Scientist: The target is a P/Homo B domain-containing protein from Mucilaginibacter: MDISSNQLSFATLTGDYPAVNIPSATTANTITLVATGQTHGSIITDLLFRSLDTTTRNFDIILCTTGAQTTAENAVVQVSIPASSGNTGVTSLASLASLAPALFDIDMAGNRVINLESTWSIYVKNTSATTGAFYVRAKRRNF

The starting design is a 63-residue minibinder: SNQLLDEFFDYMMMVLLAYMGPNAEEQARRRAEGMRADVKQMSPEQQREAVRQAREEAEELYA

Co-folded model of the target and the binder:
């Protein structure tokens, strides 16, 4: 919900793309925050991974109340991000909605969504040390 | 007035369920309650505008 000083906008979502860099040589099992729900809640429609790593790397997806990211039960799925995803014109960006569709709910129009409360966050954890950088971007729509 | 706030809540529930999905009713209710509380703190003119916006969006989504 956007309550600007001169014009109210309650019923339309605003979109943004919070992004994080996971550098090369990031040690195994490093947890990186990607997005937190905004004040009135958010919808995550995808996480997109671009990989500069020439090795396929596995990531745990962590979905939990903010601050609970080290609790093992909150790693809800592991996905495999192909080498060079989205980087060479040969391998596409890796899409969480494509890799782990069961993690998503379905909206009225049939689109995949994760409903993210303001006290909740989505993190990623590289399960092995990286040898190239990853750029992880959430497609976030805010109330 | 409580009538304006109840109208806002009802239309916002329709909007939220359209975007969040039919299985998110409890989450949508919590969000709509928070938004209703925010609208309660507004002037009557702002409350009427909030209702108008919610109704318009709900009508568009469910058209």

What is the site like?

Colleague: It combines target strand residues, including Ile43, Ile106, Asp107 and Asn115, with loops carrying Asn6 through Ala11, His40, Gly41, Met108, Glu117 and Phe143. The three-helix binder starts without a reliable placement on it. All structures and binding effects here are computed rather than measured, and may be mistaken.

Scientist: Could Y62N, in helix 3, cost the binder some of its grip?

Colleague: Yes, the predicted grip loosens. A small amide replaces an aromatic ring, but neither version docks convincingly, so contacts cannot explain the loss. The starting design remains the template, the best design so far, on which each round builds.

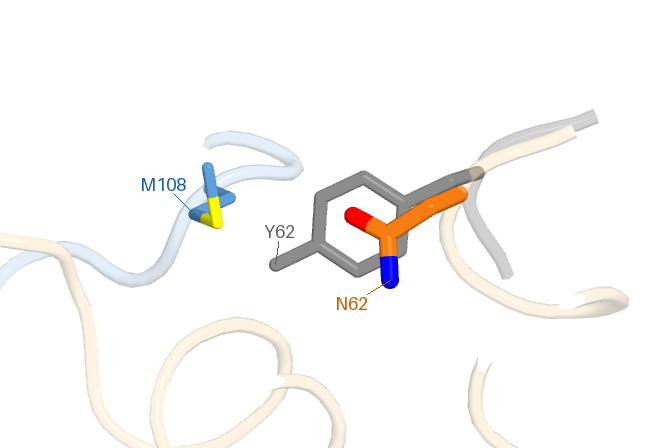
Y62N near target Met108, with the old side chain gray, the new one orange and target residues blue. Here and below, any dashes link polar atoms that lie close in one sampled model; the text counts only contacts that most of the models share.

Scientist: Does G34K, in helix 2, do anything to binding at all?

Colleague: Not really, it is predicted to be neutral. Lysine generally suits a helix better than glycine, but the placement stays uncertain and the change is dropped.

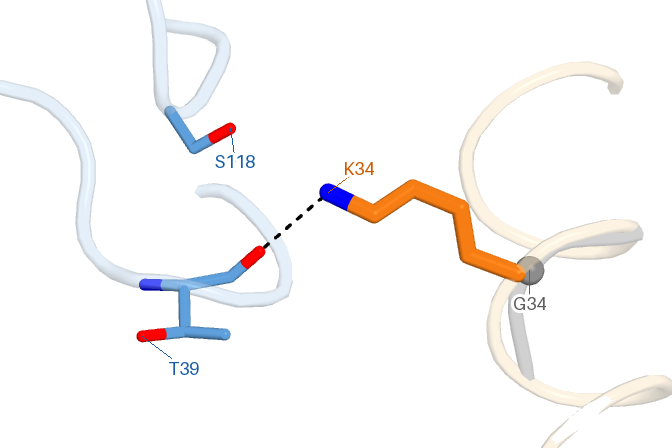
G34K with target Thr39 and Ser118.

Scientist: Is the M35N/Q53V variant, changed in helices 2 and 3, predicted to bind less well than the template?

Colleague: Yes, weaker binding is predicted. One position becomes polar and the other hydrophobic, with no dependable contacts to interpret. Neither change can be blamed alone, and neither is kept.

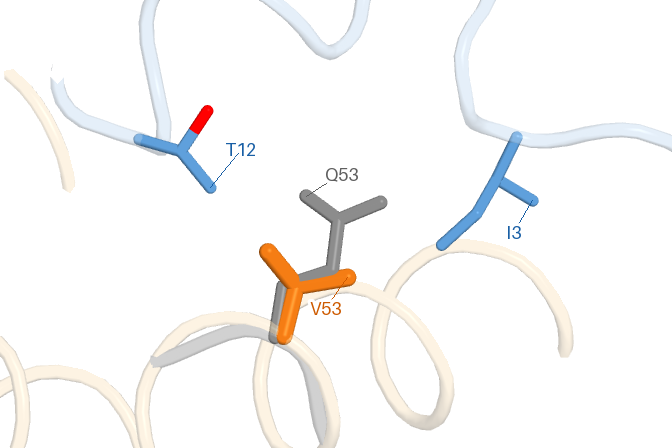
Q53V with target Ile3 and Thr12, the old binder laid onto the new pose.

Scientist: If Y19I were made in helix 1, would the binder lose grip?

Colleague: No, its modelled grip stays about the same. Ile19 does find a place against target Phe143, but that brings no clear advantage, so Tyr19 stays.

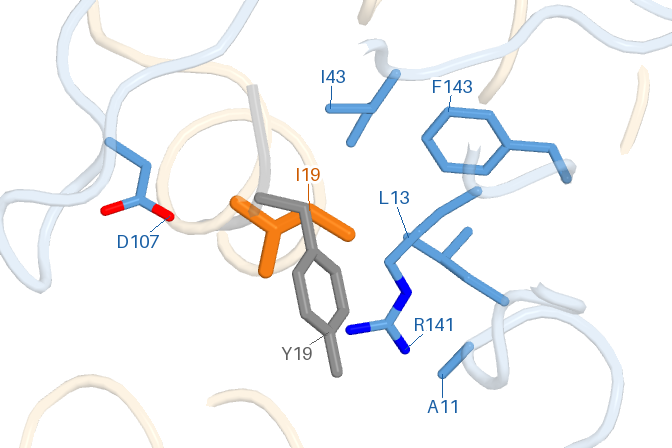
Y19I with target Leu13, Ile43 and Phe143, among others.

Scientist: Could N2E/M35F, in helices 1 and 2, cost some grip?

Colleague: No, the computed grip is much as before. The added charge and aromatic ring leave the docking unresolved, and the template stands.

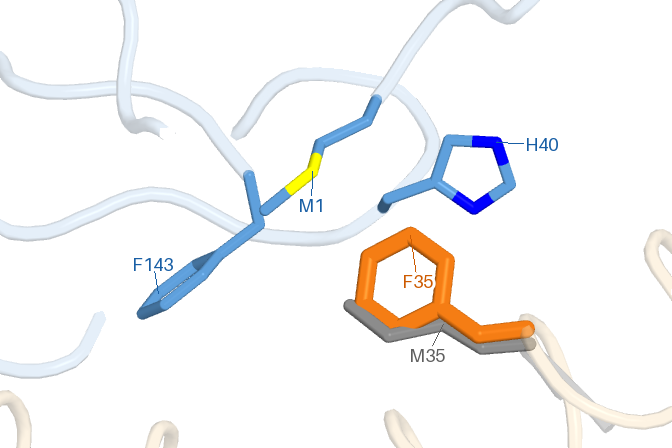
M35F with target Met1, His40 and Phe143.

Scientist: Does M42R, in a binder loop, affect binding?

Colleague: Yes, it strengthens predicted binding. The binder now takes a defined position, with Arg42 against target Leu8. Arginine may suit this spot because its long stem can cover a hydrophobic group while its charged tip stays in water. M42R enters the template.

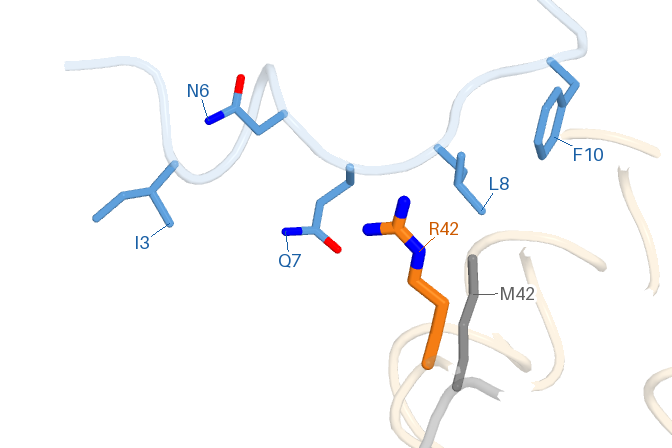
M42R with target Gln7, Leu8 and Phe10.

Scientist: Would the A18I variant, changed in helix 1, be expected to bind less well?

Colleague: Yes, weaker binding is expected. Binder Ala18 nestles against target Met108, and their backbones share a hydrogen bond. With isoleucine the docking becomes uncertain, perhaps because a bulkier side chain hinders that close approach. Ala18 stays.

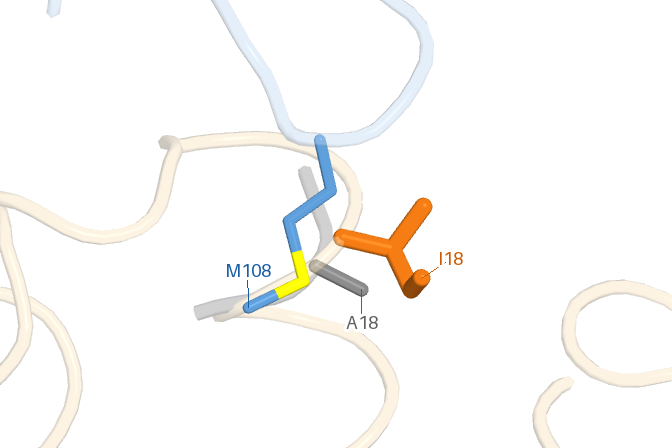
A18I with target Met108.

Scientist: If R31M were made in helix 2, would the binder lose grip?

Colleague: No, its predicted grip would tighten greatly. Arg31 lies against target His40, Gly41 and Phe143, hydrogen-bonds to the backbones of Ser42 and Leu116, and forms a salt bridge with Glu117. Met31 gives up those polar bonds and rests against target Gly41, Glu117 and Phe143. Elsewhere, binder Arg42 reaches target Phe10, while binder Met20 leaves target Phe143. Plausibly, methionine fills this space without the cost of burying a charge. R31M joins the template.

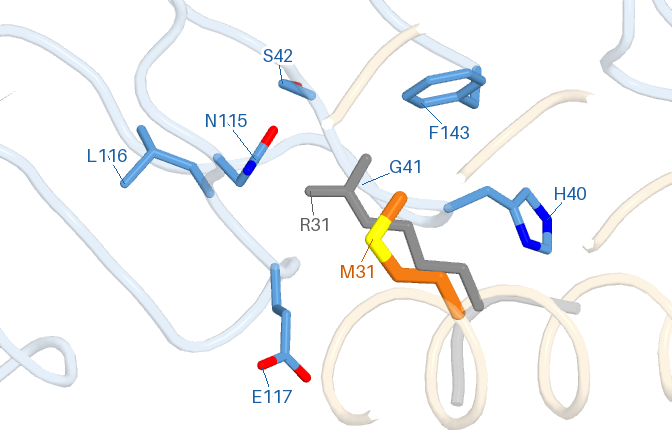
R31M with target His40, Gly41, Glu117 and Phe143.

Scientist: Could M35R/R42W cost some grip?

Colleague: Yes, the modelled grip loosens sharply. Met35 sits among target Phe10, His40 and Phe143; Arg35 still touches the first two but trades packing against Phe143 for a hydrogen bond to its backbone. Trp42 meets target Leu8 and Phe10 but lacks Arg42's bond to the target Gln7 backbone. Binder Met12 and Asp38 also lose contacts. A charge among those rings may be costly, though this round cannot separate the two changes. Both are discarded.

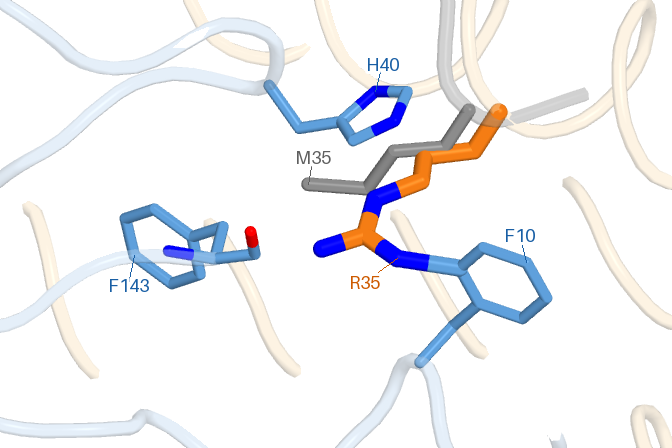
M35R with target Phe10, His40 and Phe143.

Scientist: Does D38T, in helix 2, do anything to binding?

Colleague: Not really, the prediction is neutral. Like Asp38, Thr38 touches target Phe10 and His40, but it lacks the hydrogen bond to His40, which suggests that bond is dispensable. The template keeps Asp38.

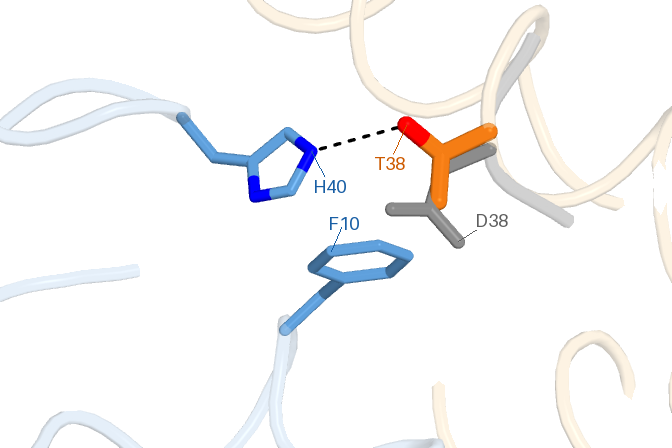
D38T with target Phe10 and His40.

Scientist: Is weaker binding predicted for A18R?

Colleague: Yes, weaker binding is expected. Arg18 retains both the backbone bond and the packing with target Met108, while binder Asp38 loses its packing against target His40. The local contacts do not explain the drop, although both larger replacements fare worse than alanine, which stays.

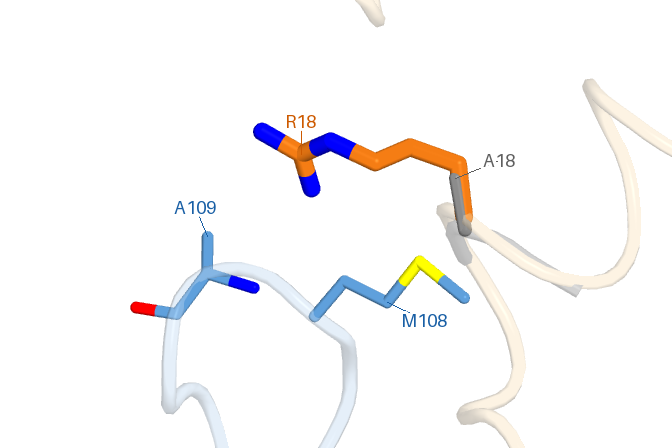
A18R with target Met108 and Ala109.

Scientist: If the Y62T variant were made, would it lose grip?

Colleague: Yes, its computed grip would loosen. In this template Tyr62 leans on target Met108, whereas Thr62 makes no lasting target contact. Asparagine also fares worse here, so the ring's reach and broad face probably matter. Tyr62 remains.

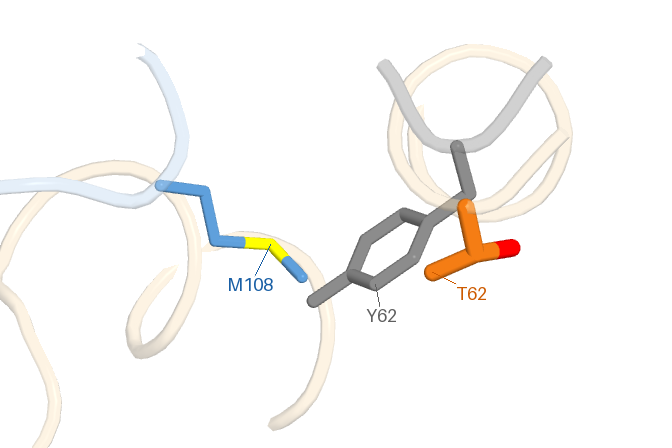
Y62T with target Met108.

Scientist: Could G21Y, in the loop after helix 1, cost some grip?

Colleague: Yes, the predicted grip loosens greatly. Gly21 only grazes target Ile106 and Asp107, yet with tyrosine the binder has no settled placement. The turn may need glycine's small size or backbone freedom. The template is unchanged.

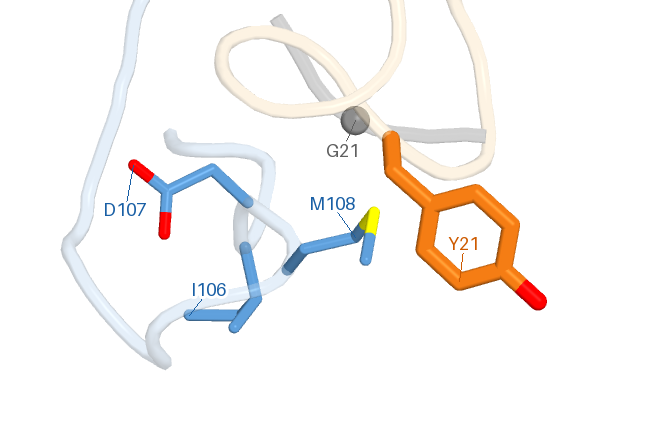
G21Y with target Ile106, Asp107 and Met108.

Scientist: Does F8Y/R42K, in helix 1 and a loop, alter binding?

Colleague: Yes, it weakens modelled binding. Tyr8 keeps binder Phe8's contact with target Phe10 and adds a hydrogen bond to its backbone. Lys42 also touches Phe10 but loses the bond to target Gln7. Binder Met12, Met35 and Asp38 leave Phe10 as binder Glu49 and Ala50 arrive. Even conservative changes can apparently rearrange an interface, though their separate effects are unknown. Neither is adopted.

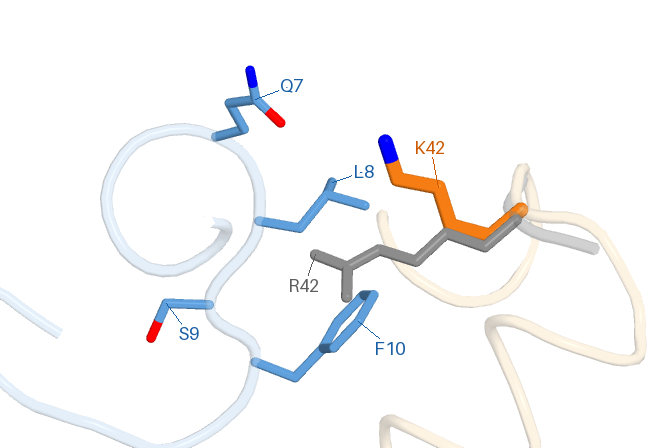
R42K with target Gln7, Leu8, Ser9 and Phe10.

Scientist: Would the variant with R42N alone be expected to bind less well?

Colleague: Yes, weaker binding is expected. Asn42 merely brushes target Ser4, giving up arginine's contacts with target Gln7 and Phe10, and binder Asp38 also slips off Phe10. Asparagine is probably too short to bridge the gap. Arg42 stays.

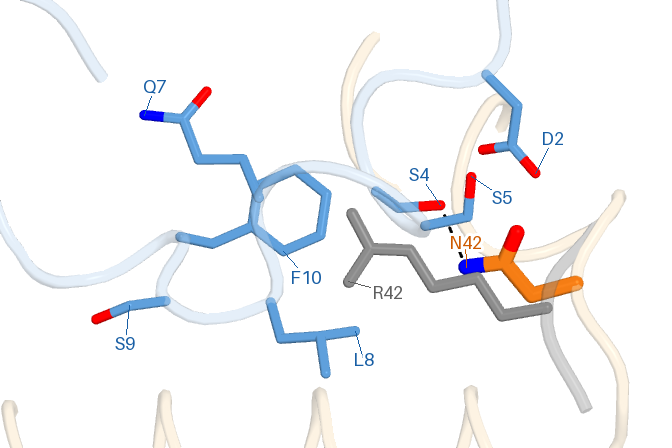
R42N with target Ser4, Gln7 and Phe10.

Scientist: If A50Q/E57K were made in helix 3, would the binder lose grip?

Colleague: No, its predicted grip would tighten. Ala50 hardly reaches target Leu8, whereas the longer Gln50 hydrogen-bonds to its backbone. Lys57 rests against target Ala11 just as Glu57 does, and binder Arg42 lets go of target Phe10. The new bond may help, but so may the charge reversal, and the pair enters the template together.

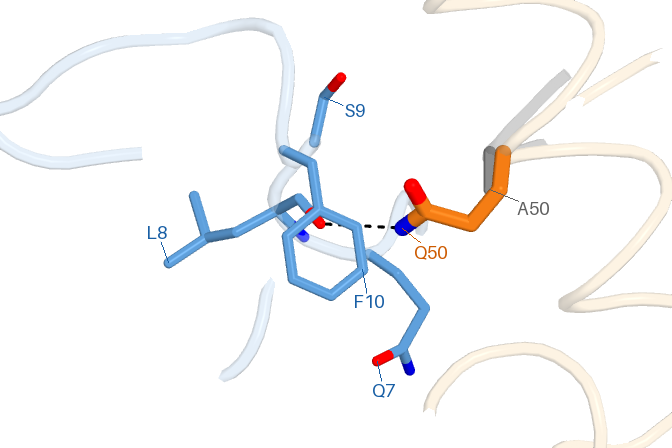
A50Q with target Gln7, Leu8, Ser9 and Phe10.

Scientist: Could G21L cost some grip?

Colleague: Yes, the computed grip loosens severely. Leu21 skims target Ile106 and Asp107 much as glycine does. Binder Tyr19 and Gln50 gain contacts, while binder Val15 loses target Ala11. Those shifts hardly explain so large a loss, but together with tyrosine's result it suggests a turn that depends on glycine. Gly21 stays.

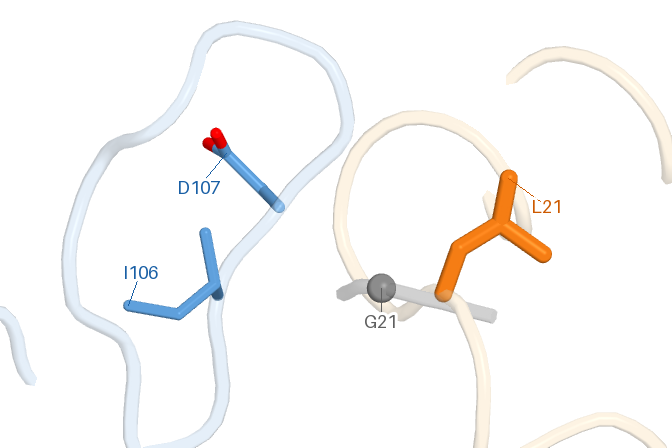
G21L with target Ile106 and Asp107.

Scientist: Does R30E, in helix 2, do anything to binding?

Colleague: Yes, it weakens predicted binding. Arg30 forms a salt bridge with target Glu117. Glu30 still touches that residue but brings two negative charges together, probably turning attraction into repulsion. Arg30 is retained.

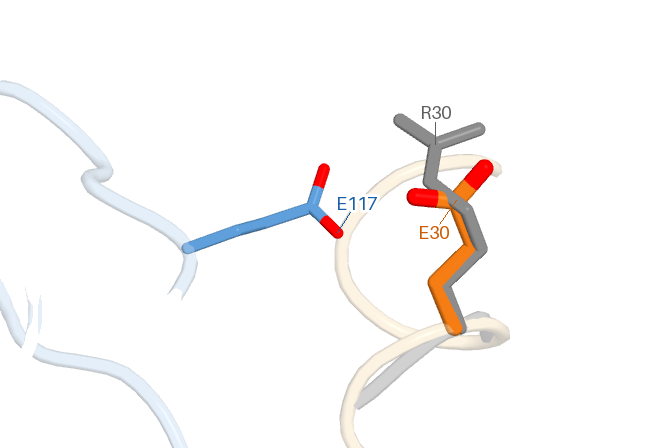
R30E with target Glu117.

Scientist: Which design comes out best overall?

Colleague: The one carrying R31M/M42R/A50Q/E57K, which has a confidently modelled interface and is predicted to bind far better than the start: SNQLLDEFFDYMMMVLLAYMGPNAEEQARRMAEGMRADVKQRSPEQQREQVRQAREKAEELYA

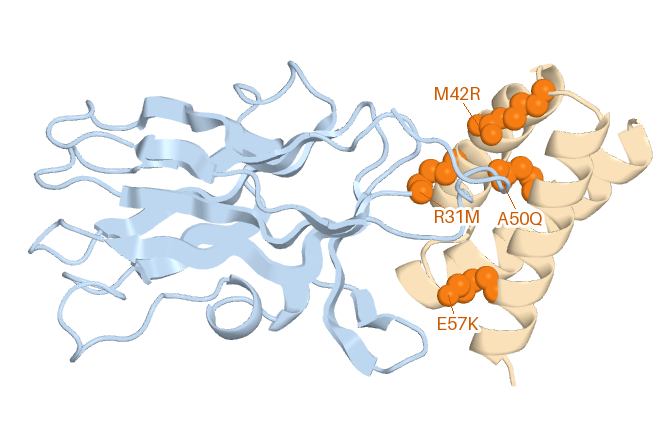
The final complex, with the target pale blue, the binder pale orange and side chains that differ from the start as orange spheres.

Scientist: So what does this target want from a binder?

Colleague: The predictions favor a hydrophobic center. Binder Phe8, Met12, Met35 and Val39 gather around target Phe10, while binder Leu16, Tyr19, Met31 and Met35 cover target Phe143. The strongest evidence is at position 31, where methionine far outdoes arginine despite giving up polar bonds. Target Met108 is best met by a small alanine at binder position 18, with the backbones bonded, and an aromatic tyrosine at 62.

Around that center, they favor long polar side chains on the binder: a positive Arg30 opposite target Glu117, Gln50 and Lys57 together along the target's Leu8 to Ala11 loop, and Arg42, although its earlier contacts do not persist in the final interface. Binder position 38 tolerates threonine, and 19 tolerates isoleucine, at least in the starting design.

They argue against replacing binder Gly21, enlarging Ala18, shrinking Tyr62 or putting a negative charge at 30. Polar or charged residues at 35 also look unfavorable, though that evidence comes only from paired changes.